# A nanobody against a mixed acidic and apolar surface

A surface that sets carboxylates beside hydrocarbon side chains makes conflicting demands on a partner. Apolar groups gain from being covered, whereas charged groups are costly to strip of water unless hydrogen bonds or opposite charges replace it. The DUF2750 domain-containing protein of Pseudomonas morbosilactucae presents such a site, here to a nanobody. Nothing has been assayed: the structures and all effects on binding are a model's predictions.

Target sequence: MTAHPQKLHNLLQMAPEARLDYFIRKIADFEVVWALVDAQGHLARGLDRSSVPFWPEEAIATLCACGPWQGFSAQPMVVTDFLARCPGLQVEVFPVPDQPGLRPDMAELVQQIREELAQYE

Starting nanobody: QVQLVESGGGSVQAGGSLRLSCAASGSISSFRTMGWFRQAPGKEREGVAALLVRSGLTYYANSVKGRFTVSLDNAKNTVYLQMNSLKPEDTALYYCAASLRLPSYGDLNGPYDYWGQGTQVTVSA

The predicted pose of the binder on its target:
Amino acid sequence: MTAHPQKLHNLLQMAPEARLDYFIRKIADFEVVWALVDAQGHLARGLDRSSVPFWPEEAIATLCACGPWQGFSAQPMVVTDFLARCPGLQVEVFPVPDQPGLRPDMAELVQQIREELAQYE
Amino acid sequence: QVQLVESGGGSVQAGGSLRLSCAASGSISSFRTMGWFRQAPGKEREGVAALLVRSGLTYYANSVKGRFTVSLDNAKNTVYLQMNSLKPEDTALYYCAASLRLPSYGDLNGPYDYWGQGTQVTVSA
Repeated sequence: MTAHPQKLHNLLQMAPEARLDYFIRKIADFEVVWALVDAQGHLARGLDRSSVPFWPEEAIATLCACGPWQGFSAQPMVVTDFLARCPGLQVEVFPVPDQPGLRPDMAELVQQIREELAQYE
Repeated sequence: QVQLVESGGGSVQAGGSLRLSCAASGSISSFRTMGWFRQAPGKEREGVAALLVRSGLTYYANSVKGRFTVSLDNAKNTVYLQMNSLKPEDTALYYCAASLRLPSYGDLNGPYDYWGQGTQVTVSA
């Protein structure tokens, strides 16, 4: 539950591809994804307004509530609700303050998450 | 089939505390959600608190936020509801429930597959 400072530092330093792999494993294991929402409950969007960022952990999402997302709050979403939204959006996976996240092919992302979920039955 | 058995109910004066327990007859690892409901005489049953088993994430009805805490002891296959600062309006029959499915987050009324028989909580003024 509590994120360790060394863990957070290591995660923030990972390459985007490693952050995508971590995201998939973590949300399949815990069955929860984290978004940022404004005071009205609207989801944060990427700088180009075409993507929606998501994070594997609350602490990470909270650290990323800065810059264009200043004042946003972390909000959980059950992984099945997340998957139901995927056909209608482009996800930006696990951006960090210094580096954007990957914007994967959404069909591939969904497939990878479903495969990972099957390992946890 | 897994059975859920509640205990810890009783009578208490307003401002007091009680801890309800819900023991499962088998492993709770197959459950995705466990929750607590209550029903007062003449009222509809309402969701009180829920816990997502794998993440430990919890959510509560607005009427009990800050006063009630749901928790899980995997080793004992037991879910608890700690009820503090009890009020007369908390008087109800309290039920434990479990689901094999993930509801939408915050949905206290999602379908539950297994139910206990309930334990009475009475709070006097």

Numbering is sequential along each chain and follows no antibody scheme. Residues belong to the nanobody unless marked as the target's. Each mutant carries one substitution and is compared with its parent, the best design up to that point.

At the start, Arg32 of CDR1 forms a salt bridge with target Glu31. In CDR2, Arg54 engages both the carboxylate and the backbone of target Asp29, Ser55 lies against target Phe30 and Val32, and Leu57 covers target Val32 and Pro76. In CDR3, Leu102 rests on target Glu31 and Val78, Ser104 hydrogen-bonds to target Asp81, and Tyr105 meets target Pro76 and Val78.

## CDR1 and CDR3 around target Glu31

With Leu102→Phe, the modelled interaction gets much weaker, and the parent is kept. Leucine fits against target Glu31 and Val78, but the mutant cannot be placed reliably on the target. Both side chains are apolar, so the likely difficulty is the size and shape of the rigid ring.

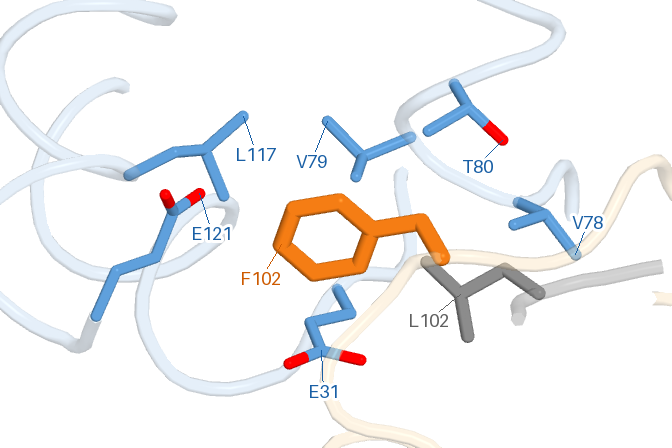
Leu102→Phe, with the old side chain in gray, the new one in orange, and target residues including Glu31, Val78 and Thr80 in blue. The close-ups each come from a single predicted structure, whose polar contacts are dashed; the text follows the consensus of the predictions, so the two can differ.

Thr33→Asn strengthens the modelled interaction, and this mutant becomes the parent. Neither residue at this CDR1 position stays in touch with the target, so the contacts do not explain the gain. An effect on the shape of the loop next to Arg32 is one possibility.

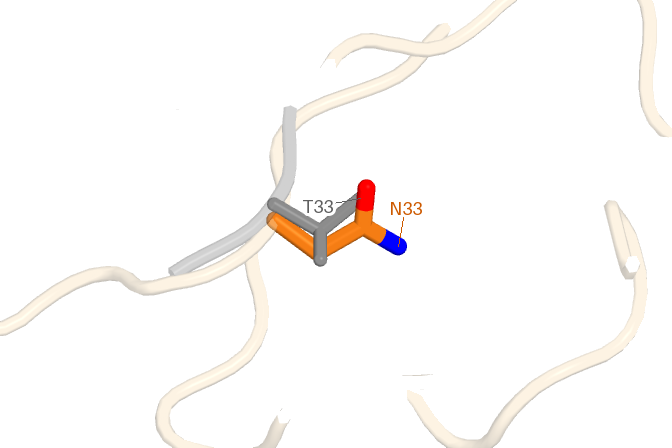
Thr33→Asn, with no target residue near enough to be drawn.

Leu100→Asp, in CDR3, gives a weaker modelled interaction and is set aside. Neither side chain has a lasting contact with the target that would account for this. The added negative charge or the lost hydrocarbon may act indirectly on the loop as it sits in this parent.

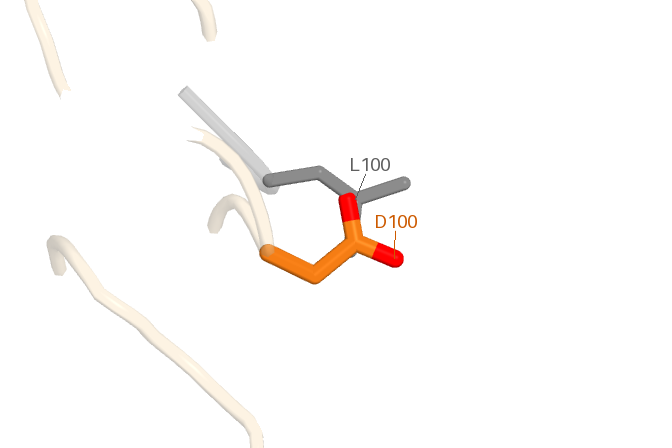
Leu100→Asp, with no target residue within drawing range.

After Arg32→His, the modelled interaction is weaker, so arginine stays. Histidine still lies against target Glu31 and hydrogen-bonds to it, but the salt bridge is gone. A mostly neutral imidazole is presumably a poorer partner for the carboxylate than a positively charged guanidinium group.

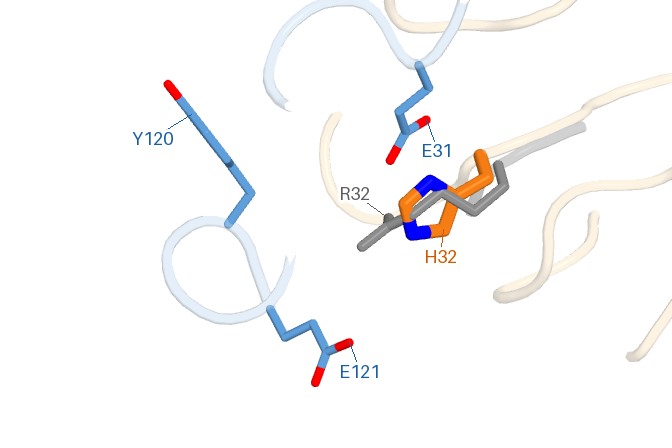
Arg32→His beside target Glu31, Tyr120 and Glu121.

## In and around the apolar patch of target Val32, Pro76 and Val78

Ser55→Thr weakens the modelled interaction greatly and is not kept. In this parent the serine only grazes target Phe30 and Val32, and with threonine no dependable arrangement of the complex emerges. Since the hydroxyl is preserved, the extra methyl group probably crowds the site or strains the CDR2 loop.

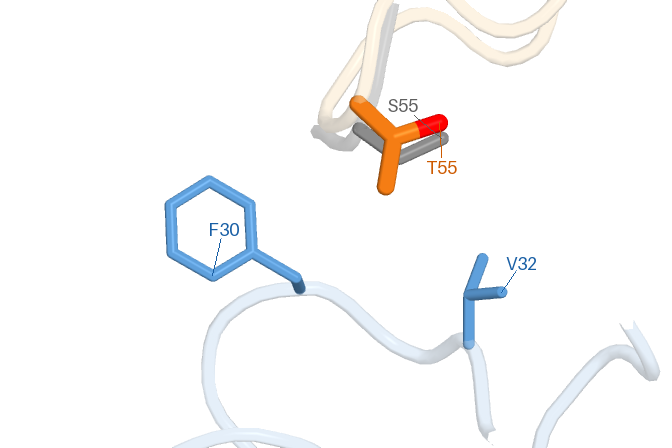
Ser55→Thr next to target Phe30 and Val32.

The Tyr105→Gly mutant has a weaker modelled interaction, and the parent stands. The ring's contact with target Pro76 disappears, and the glycine backbone hydrogen-bonds to target Asp81. Leu102 and the backbone of Pro103 now reach target Thr80, while Leu57 loses the contact it has with target Trp34 in the parent and Ser104 loses its hydrogen bond to target Asp81. The tyrosine seems to help position its neighbours, and the new contacts apparently do not repay the losses.

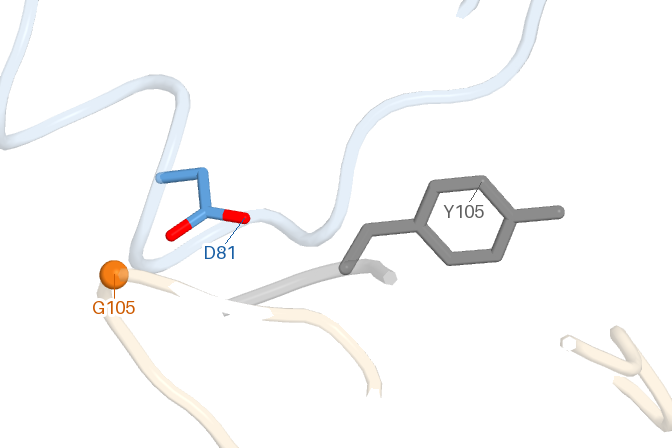
Tyr105→Gly near target Asp81, with the old binder laid onto the new pose.

Leu57→Ile leaves the modelled interaction about as strong as before, and leucine is retained. Both isomers cover target Val32, Trp34 and Pro76, which suggests that this patch accepts either branching pattern. A new hydrogen bond from the Tyr105 backbone to target Asp81 brings no evident benefit.

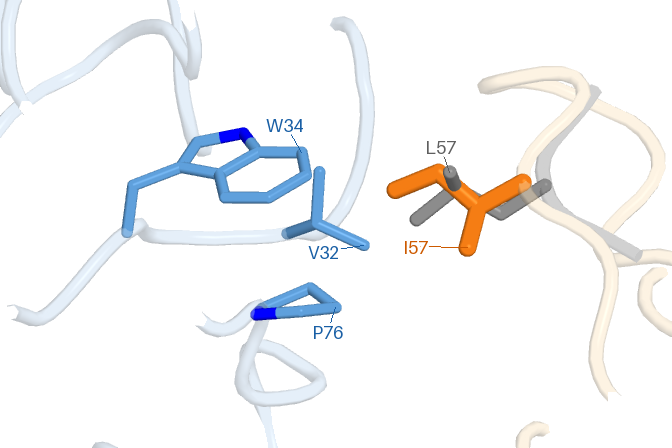
Leu57→Ile with target Val32, Trp34 and Pro76.

With Leu52→Tyr in CDR2, the modelled interaction gets stronger, and the substitution joins Asn33 in the parent. Leucine only brushes target Val32 and Val78, whereas tyrosine settles against that Val78. The longer aromatic side chain plausibly fills space that leucine leaves open.

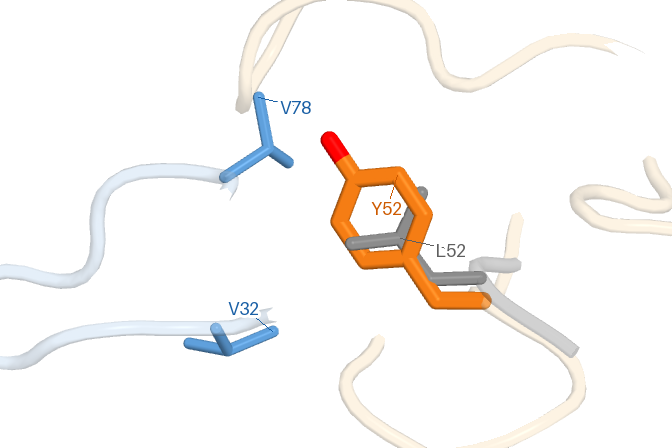
Leu52→Tyr beside target Val32 and Val78.

Phe31→Leu makes no appreciable difference to the modelled interaction and is not carried forward. Neither side chain at this CDR1 position engages the target consistently. Elsewhere, Tyr52 gains contact with target Val32 and Arg54 loses contact with target Glu31, shifts that may be minor or may cancel.

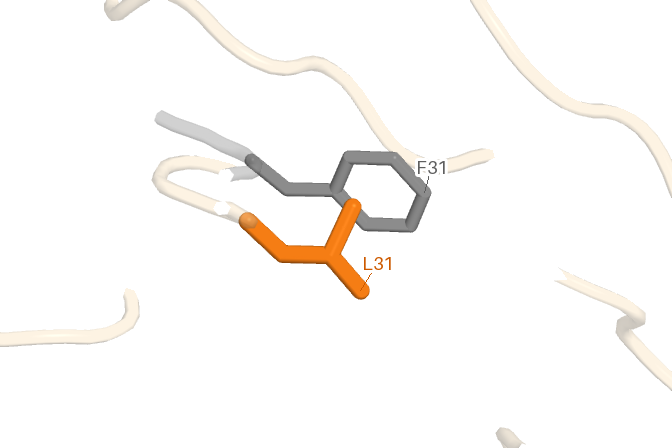
Phe31→Leu, with no target residue close enough to show.

## The contact with target Asp81

Ser104→Leu makes the modelled interaction much weaker, so serine remains. Leucine still lies against target Asp81, but its side chain cannot replace the hydrogen bond. Covering a carboxylate with hydrocarbon probably deprives it of water while offering nothing in return.

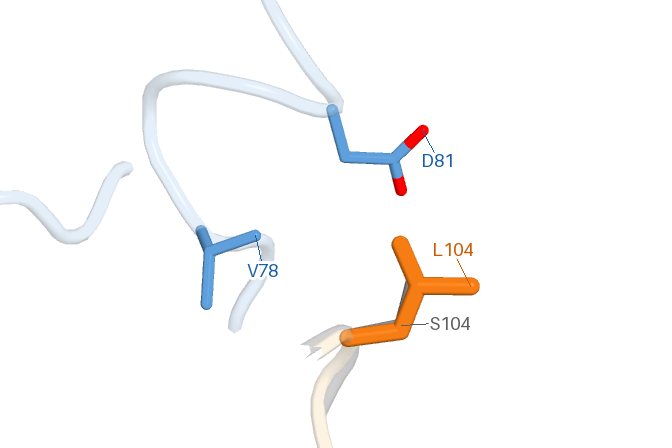
Ser104→Leu with target Val78 and Asp81.

At the same position, Ser104→Asp also weakens the modelled interaction sharply and is dropped. The mutant has no well-defined placement, so its contacts cannot be read, but repulsion from target Asp81 would be expected. Leucine and aspartate both lack serine's hydroxyl, which points to a need for a small hydrogen-bond donor.

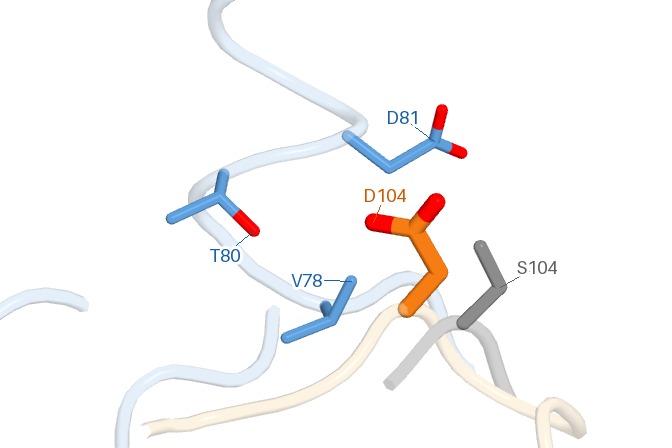
Ser104→Asp among target Val78, Thr80 and Asp81.

## The loops around target Phe30, Glu31 and Val32

For Ser55→Leu, the modelled interaction is far weaker, and the parent is unchanged. Serine sits against target Phe30, while the leucine mutant yields no trustworthy geometry. Apolar neighbours might seem to invite a leucine, but this result and that of threonine suggest that small size matters more here.

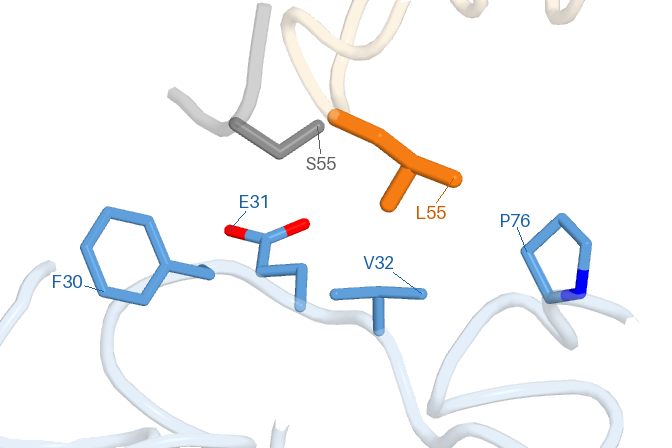
Ser55→Leu with target Phe30, Glu31, Val32 and Pro76.

Leu102→Phe, now made in a parent carrying Asn33 and Tyr52, again weakens the modelled interaction severely and is discarded. Leucine rests on target Glu31, and with phenylalanine the arrangement of the complex is once more uncertain. The same outcome in two backgrounds supports a local limit on size or shape.

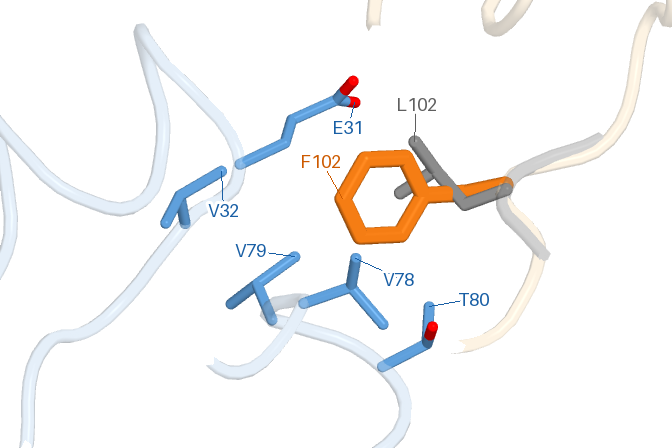
Leu102→Phe, with the mutant laid onto the earlier design's pose, near target Glu31, Val32, Val78, Val79 and Thr80.

Next door, Pro103→His yields a stronger modelled interaction and enters the parent. Histidine, like proline, makes only glancing contact with target Val78, while Ser55 shifts its contact from target Phe30 to target Val32. These contacts offer no clear explanation. Removing proline's constraint on the backbone may let CDR3 settle differently.

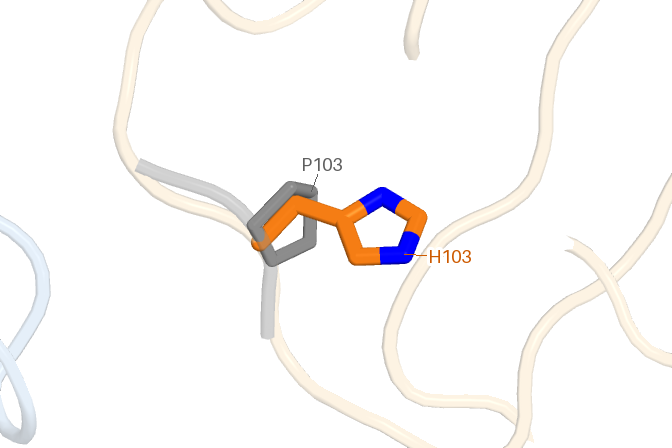
Pro103→His, with no target residue near enough to appear.

With Arg32→Thr, the modelled interaction becomes much weaker, and arginine is kept. The salt bridge to target Glu31 dwindles to a faint touch, and Ser55 moves back from target Val32 to target Phe30. Although the parents differ, the series is chemically consistent: histidine keeps a hydrogen bond and costs less than threonine, which has neither charge nor reach.

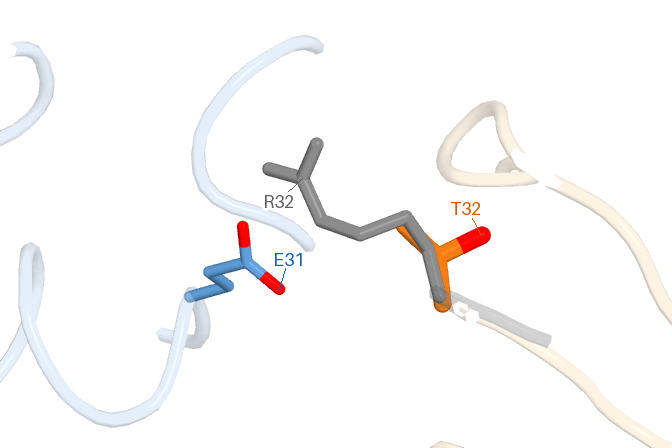
Arg32→Thr with target Glu31.

Ser55→Thr, repeated in the parent with His103, gives a far weaker modelled interaction and is not adopted. This time the contacts can be read: threonine lies against target Phe30 instead of target Val32, which Tyr52 now touches. That shift alone hardly explains so large a loss, but it fits the inference that position 55 has little room for anything bigger than serine.

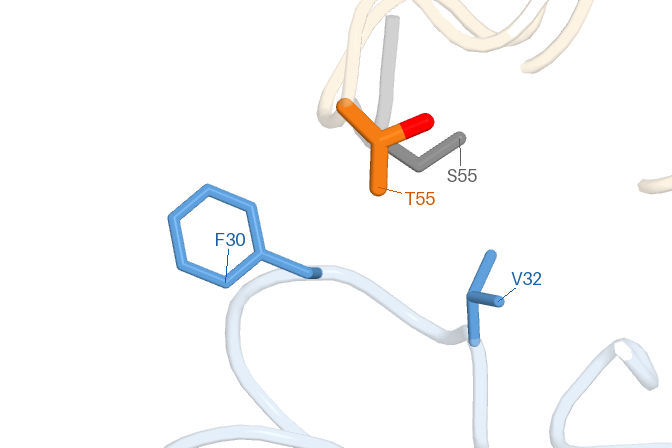
Ser55→Thr shown with target Phe30 and Val32.

Leu100→Asp, made in the same parent, leaves the modelled interaction essentially unchanged, and leucine stays. Position 100 still has no persistent contact with the target, though Arg32 now also packs against target Glu31. The earlier penalty therefore appears to depend on context. Both Tyr52 and His103 have arrived since then, so the tolerance cannot be assigned to either alone.

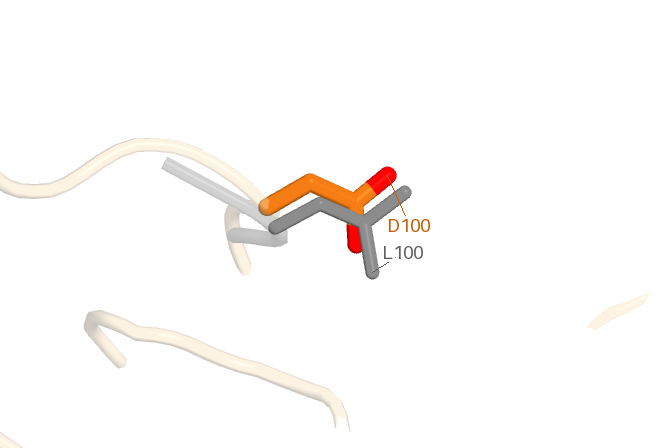
Leu100→Asp, with no target residue close enough to be included.

## The interface as a whole

The best design combines Thr33→Asn, Leu52→Tyr and Pro103→His. Its modelled interaction is much stronger than that of the starting nanobody, and its interface is predicted with confidence.

Final nanobody: QVQLVESGGGSVQAGGSLRLSCAASGSISSFRNMGWFRQAPGKEREGVAALYVRSGLTYYANSVKGRFTVSLDNAKNTVYLQMNSLKPEDTALYYCAASLRLHSYGDLNGPYDYWGQGTQVTVSA

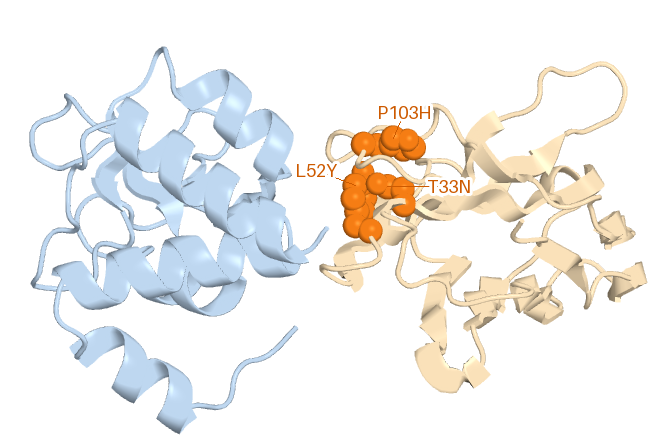
The whole final complex, with the target in pale blue, the nanobody in pale orange and the side chains that differ from the start as orange spheres.

The predictions favor a binder that gives each of the site's carboxylates a suitable partner. Target Glu31 is best served by the long, positive Arg32, and target Asp81 by the small hydroxyl donor Ser104. Arg54 pairs with target Asp29 and lies against target Phe30, Glu31 and Tyr120, so it looks central, although no substitution tests it.

Over the apolar patch, they favor aromatic rings at positions 52 and 105, against target Val78 and Pro76 respectively. Position 57 takes leucine or isoleucine across target Val32, Trp34 and Pro76. The fit appears tighter at position 55, where serine is preferred, and at position 102, where leucine is. Asn33 and His103 are also favored, for reasons their contacts do not reveal.

The changes predicted to be worth avoiding are loss of charge and reach at position 32, added bulk at 55, phenylalanine at 102, an apolar or acidic side chain at 104, and removal of the side chain at 105.